Engineer: The target is a DUF5615 domain-containing protein from Cyanophyceae.

Target sequence: MRILLDECAPRPLKRELADYEIRTVTEMGWSGKKNGALLRLMNQEGFTVLLTTDQNLRYQQNLEQMDVAVIVLIAPSNRLADLVPLIPGVRDVLRTITSGQVVEVGAEQNVGEVER

Starting nanobody sequence: QVQLQESGGGLVQAGGSLRLSCAASGRTSSINAMGWFRQAPGKEREFVAAIGRRYNIRYDADSVKGRFAISRDNAKNTVYLQMNSLKPEDTAVYYCAANEKSTYGLDLSTVDYWGQGTQVTVSS

Folding the sequences together gives this model.
């Protein structure tokens, strides 16, 4: 599994997933590519997961044909401190995500109280 | 051990909206994911949308993207499906579903609890 980190997310976020092969759009030289071109490059270079904060990718078509899945981070900002708490949820999604899926991950909710 | 009760179904004209509710009762602390499936006459039951308990993980089927939104009220142990821009093709029985073992995923083969279903009919 090769993960591509979208350039709108802070580069230090890669450290939280250092046990995965993860690259940034910028370090691949793909800055400014439109989503269709980016997905083709991902397919060509064997990237299977795009990790992004861009919610517009929910409307992207042809993900299944490109063997790509998308994880969209939902946070108050793109700052590292707001994104790091989402990483446990990202790890859960990475275990089961399949091509063509677009999965949103938000902040952990408190599950300590149960109502009947 | 867990009971799911759907409500909010009915008849609506194309382009209209409905909000489905699914209230969970019993041992609700064991539930990790909740969501919706639907079954149109003569078709197989299909996934619609799911929401995970811990990480607010959400996803939906391509056929409803941009039109349906899943949400949760933790205080009421209730999951909602807001259905907008309804089409005659959305006509189906909608089933609430829950899973104890997956952290966010609902797959037809791994659903642990089903509701009774609520009919949604969209007229042209």
């Amino acid at each position: 599994m090769r993960i591509l980190l979208d350039e709108c997310a802070p580069r230090p976020l890669k450290r939280e997933l250092a046990d995965y092969e993860i690259r940034t759009v910028t370090e691949m030289g793909w800055s400014g590519k439109k989503n269709g071109a980016l997905l083709r490059l991902m397919n060509q270079e064997g990237f299977t997961v795009l990790l992004t904060t861009d919610q517009n990718l929910r409307y992207q078509q042809n993900l299944e044909q490109m063997d790509v899945a998308v994880i969209v981070l939902i946070a108050p900002s793109n700052r590292l401190a707001d994104l790091v708490p989402l990483i446990p949820g990202v790890r859960d999604v990475l275990r089961t995500i399949t091509s063509g899926q677009v999965v949103e991950v938000g902040a952990e909710q408190n599950v300590g109280e149960v109502e009947r | 051990q867990v009971q799911l009760q759907e409500s909010g179904g009915g008849l609506v004209q194309a382009g209209g909206s409905l909000r489905l509710s699914c209230a969970a009762s019993g041992r609700t602390s064991s539930i990790n994911a909740m969501g919706w499936f639907r079954q149109a006459p003569g078709k197989e039951r299909e996934f619609v949308a799911a929401i995970g308990r811990r990480y607010n993980i959400r996803y939906d089927a391509d056929s409803v993207k941009g039109r349906f939104a899943i949400s949760r009220d933790n205080a009421k142990n209730t999951v909602y499906l807001q259905m907008n821009s309804l089409k005659p093709e959305d006509t189906a029985v909608y089933y609430c579903a829950a899973n104890e073992k997956s952290t966010y995923g609902l797959d037809l083969s791994t659903v642990d609890y089903w509701g009774q279903g609520t009919q949604v009919t969209v007229s042209s």

Analyst: All structures and binding effects here are computed, not measured.

Engineer: If we swap in Y104D, does the binder hold onto the target any differently?

Analyst: Yes, it is predicted to lose hold. In CDR3, Y104 rests against target V93 and V103 and hydrogen-bonds to target T96. Aspartate yields no reliable pose, probably because a small, charged group suits those valines poorly.

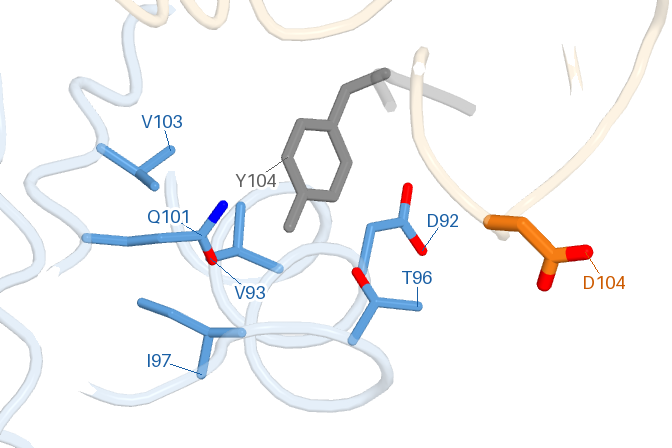
Y104D overlaid on the earlier pose near target V93, T96 and V103, with the old side chain gray, the new orange and target residues blue. These views use one predicted model apiece and draw its polar contacts as dashes; the discussion ignores those that don't recur across predictions.

Engineer: True or false: Y55Q binds less tightly than the running best.

Analyst: True, modelled binding weakens. This CDR2 tyrosine lies against target P88, G89 and E108, its backbone hydrogen-bonded to target G106. The variant cannot be placed confidently; glutamine may lack the broad surface needed here.

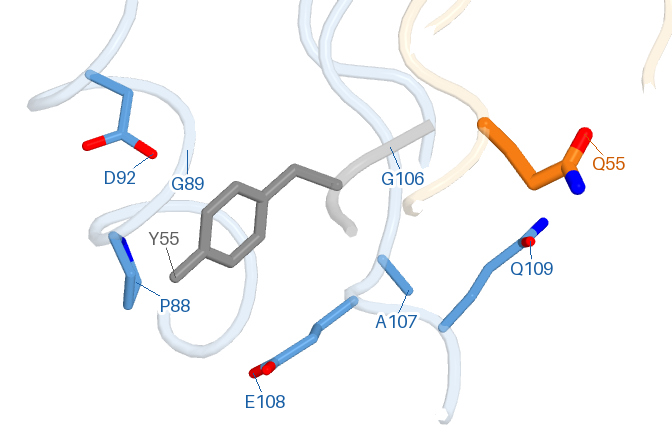
Y55Q overlaid on the earlier pose near target P88, G89 and E108.

Engineer: Should I57Q be considered a gain-of-binding variant?

Analyst: Yes, the predicted gain is large, making it the running best. Glutamine keeps this CDR2 position's contact with target V93 and adds a hydrogen bond to target D92, which isoleucine's side chain cannot make. Binder T103 also bonds to that aspartate, while binder N74 loses its bond to target Q109. Combining packing with a polar tip likely helps.

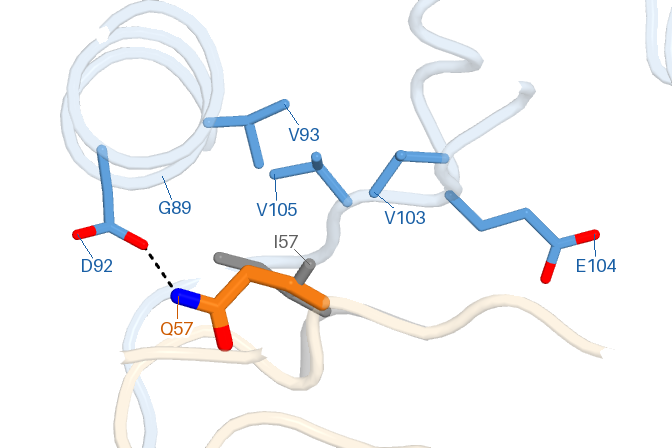
I57Q beside target D92 and V93.

Engineer: G105K would impair recognition of the target. True?

Analyst: Not true; predicted recognition improves greatly, so the swap stays. The CDR3 glycine has no steady contact, whereas lysine reaches target T96, touching it and hydrogen-bonding to its backbone and to target Q101. That apparently outweighs losing binder T103's contacts with target D92 and binder Y104's bond to target T96.

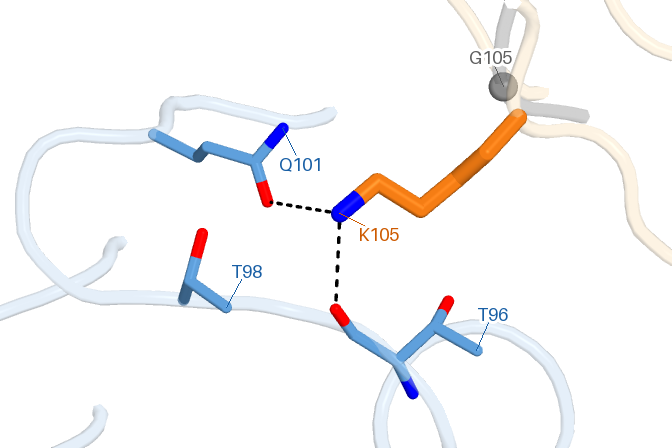
G105K beside target T96 and Q101.

Engineer: With S29T+R54H, does the binder hold on any differently?

Analyst: Yes, its modelled hold is far weaker. Binder position 29, in CDR1, loses a glancing contact with target E115. In CDR2, histidine keeps R54's backbone bond to target Q109 but loses the salt bridge and packing with target E108, and the pose shifts. The missing bridge may matter, but this step isolates neither swap.

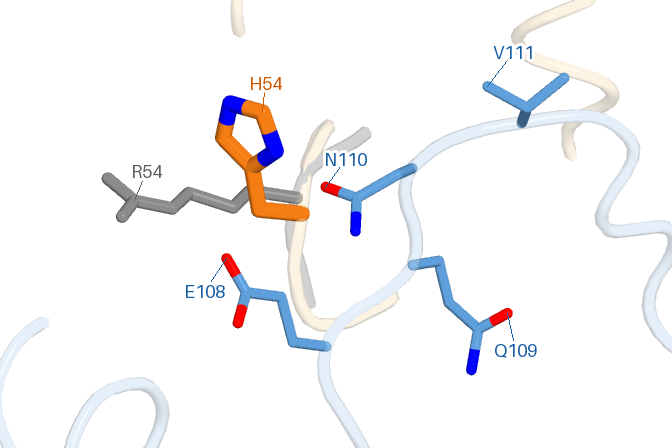
R54H beside target E108 and Q109.

Engineer: True or false: S29F binds less tightly than the running best.

Analyst: True, far less tightly in the prediction, with no dependable pose. Serine only grazes target E115, so lost contacts explain little. The bulky ring might crowd the loop.

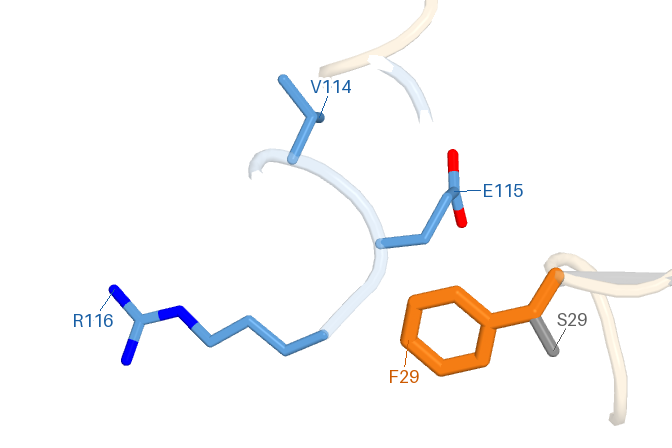
S29F overlaid on the earlier pose near target V114, E115 and R116.

Engineer: Does Y55M count as a gain-of-binding variant?

Analyst: No, predicted binding drops sharply. Tyrosine now covers target P88, G89, D92 and E108, while methionine gives no trustworthy pose. Hydrophobicity alone seems not to replace the ring.

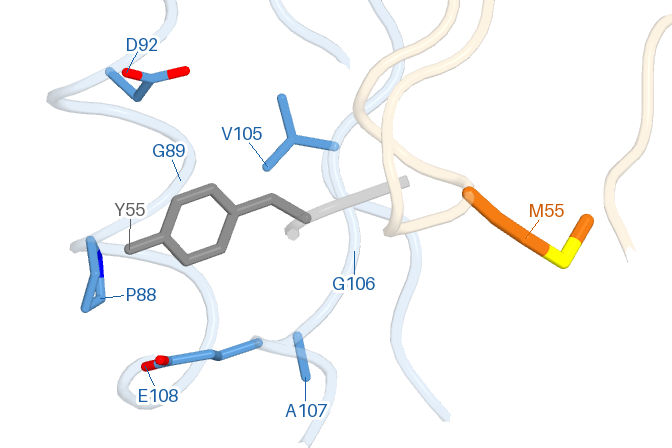
Y55M overlaid on the earlier pose near target P88, G89 and D92.

Engineer: Y55H+Y59F would impair recognition. True?

Analyst: True, severe impairment is predicted. In CDR2, Y55 has the contacts just described and Y59 leans on target V103; the variant has no reliable placement. Histidine's smaller, more polar ring may fit poorly, but its effect cannot be separated from removing binder Y59's hydroxyl.

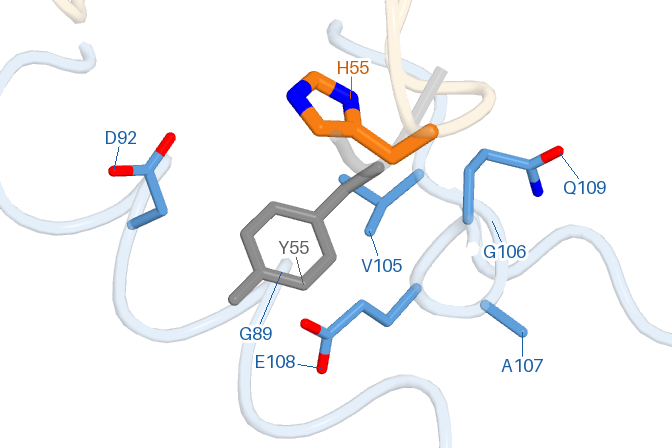
Y55H overlaid on the earlier pose near target G89, D92 and E108.

Engineer: If we swap in R54G, does the hold change?

Analyst: Yes, it is expected to loosen greatly, and the pose becomes uncertain. Glycine removes the side chain that pairs with target E108, and its flexibility may unsettle the backbone bond to target Q109.

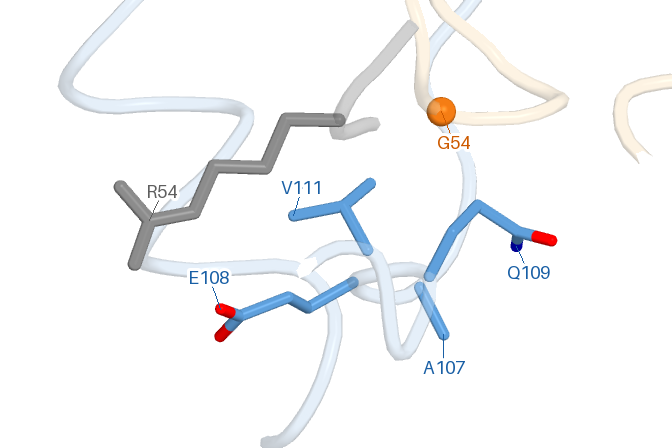
R54G overlaid on the earlier pose near target E108 and Q109.

Engineer: True or false: T103P+Y104W binds less tightly than the running best.

Analyst: False; it is predicted to bind more tightly, and both swaps carry forward. Threonine only brushes target T96, whereas proline sits against target D92. Tryptophan keeps tyrosine's contacts with target V93 and V103, spreads onto target D92, T96, I97 and Q101, and hydrogen-bonds to that T96 and to D92's backbone. Binder Q57 trades its bond to target D92 for one to target G89's backbone and meets target V105, while binder D60 gains a salt bridge with target R58. The larger ring plausibly helps, though the credit belongs to the pair.

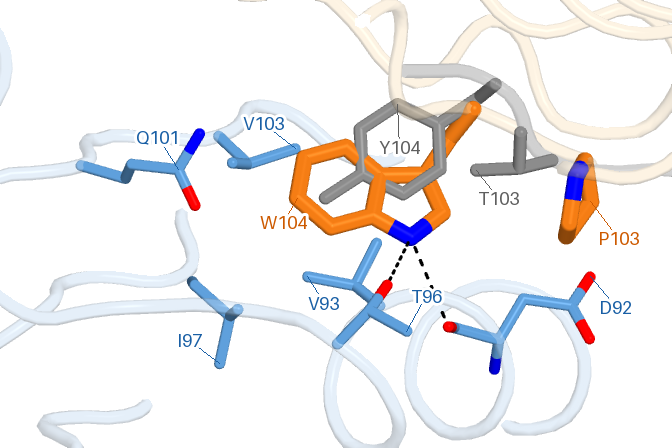
T103P+Y104W beside target D92, V93, T96 and V103.

Engineer: Should R53H+R54W be considered a gain-of-binding variant?

Analyst: No, the computed loss is large. Both CDR2 arginines touch target V111, and binder R54 pairs with target E108. Their replacements give no credible pose, perhaps through lost charge, awkward rings or both.

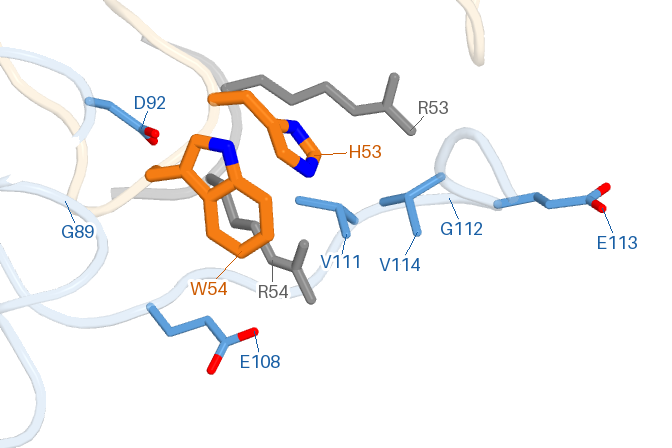
R53H+R54W overlaid on the earlier pose near target E108 and V111.

Engineer: Y55A would impair recognition. True?

Analyst: True, predicted recognition suffers badly, leaving the placement uncertain. A methyl group presumably cannot span target P88, G89 and E108 as tyrosine does.

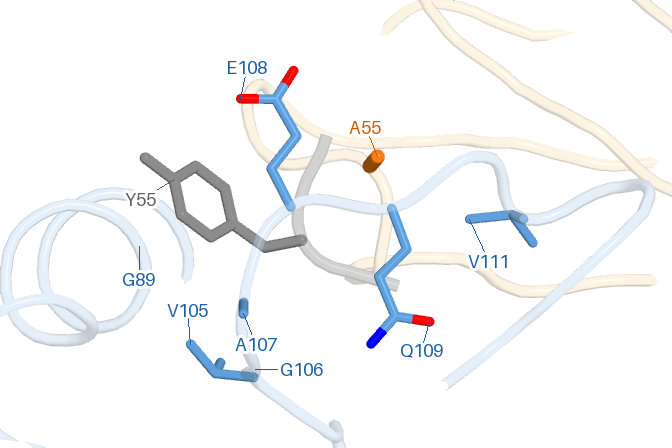
Y55A near target G89, G106 and E108.

Engineer: With R53L+P103E, does the binder hold on any differently?

Analyst: Yes, its predicted hold is much weaker. Leucine gives up arginine's contact with target V111 and only skims target Q109. Glutamate, like proline, touches target D92, possibly bringing charge repulsion. Binder R54 also loses target V111, and binder Q57 loses target G89 and V105. Either swap could be responsible.

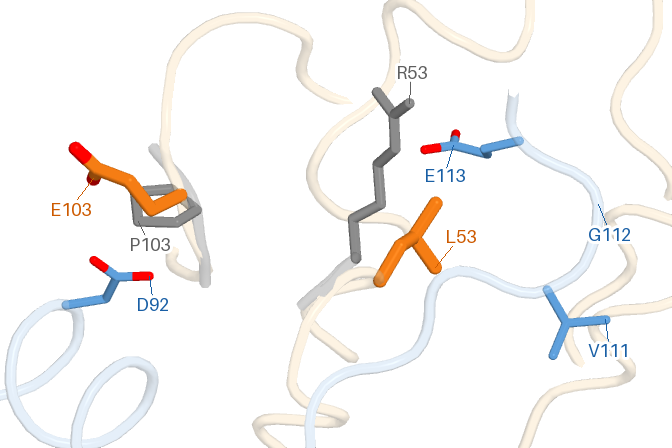
R53L+P103E near target D92 and V111.

Engineer: True or false: Q57N binds less tightly than the running best.

Analyst: True, modelled binding falls steeply, with no convincing pose. Glutamine bonds to target G89's backbone while lying against target V93 and V105. Asparagine has the same amide but is one carbon shorter, suggesting that reach matters.

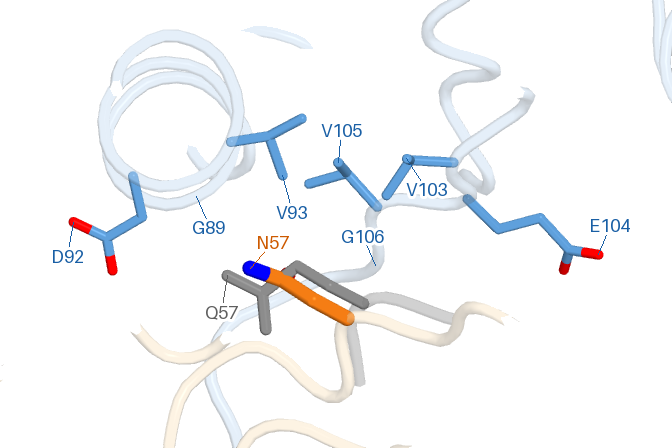
Q57N near target G89, V93 and V105.

Engineer: Is R54P a gain-of-binding variant?

Analyst: No, it is predicted to lose binding. Proline keeps the backbone bond to target Q109 and touches target E108, but the salt bridge goes, as do both arginines' contacts with target V111 and binder D60's bridge to target R58. New contacts from binder N56, R58 and R72 to target E115 apparently fail to compensate.

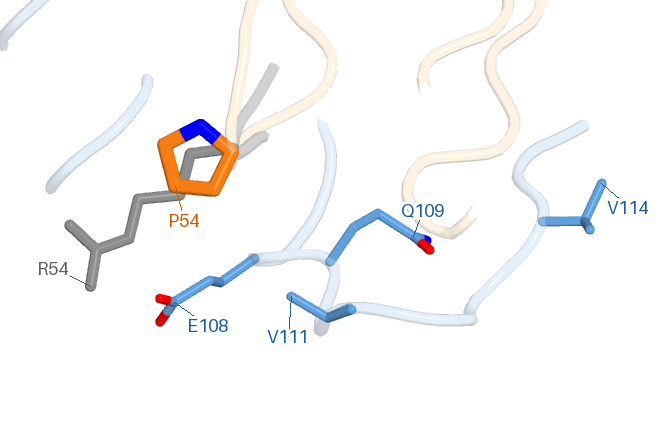
R54P beside target E108, Q109 and V111.

Engineer: S29N would impair recognition. True?

Analyst: Not true; predicted recognition stays about the same, and the running best stands. Neither serine nor asparagine makes a lasting contact with the target here.

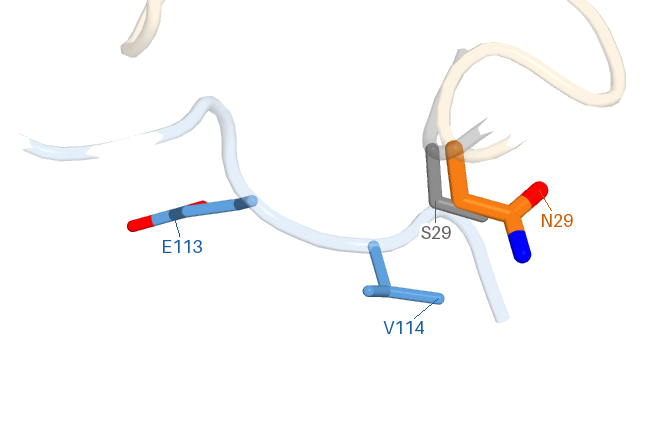
S29N near target E113 and V114.

Engineer: Which design is best overall?

Analyst: The one carrying I57Q+T103P+Y104W+G105K, predicted to bind far better than the start.

Its sequence: QVQLQESGGGLVQAGGSLRLSCAASGRTSSINAMGWFRQAPGKEREFVAAIGRRYNQRYDADSVKGRFAISRDNAKNTVYLQMNSLKPEDTAVYYCAANEKSPWKLDLSTVDYWGQGTQVTVSS

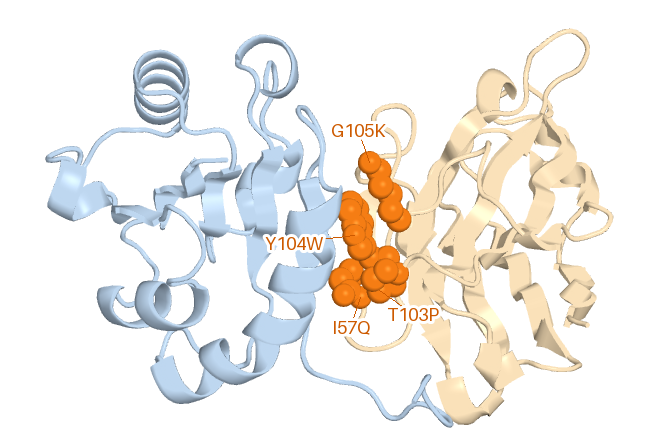
The whole final complex, with the target pale blue, the binder pale orange and side chains that differ from the start as orange spheres.

Engineer: What does this target want from a binder?

Analyst: The predictions favor an interface carried by CDR2 and CDR3. In CDR2, that means arginine at 54 to pair with target E108, tyrosine at 55 over target P88 and G89, and glutamine at 57, long enough to both pack and hydrogen-bond. Backbone bonds to target E104, G106 and Q109 accompany these side chains. In CDR3, they favor proline at 103 together with tryptophan at 104, covering the patch around target V93, and lysine at 105 reaching target T96's backbone.

They argue against replacing binder R54 or Y55, shortening binder Q57, or placing aspartate at binder 104 or a bulky ring at binder 29. Keeping binder R53 and Y59 and avoiding an acid at binder 103 also look prudent, though that evidence comes only from paired swaps.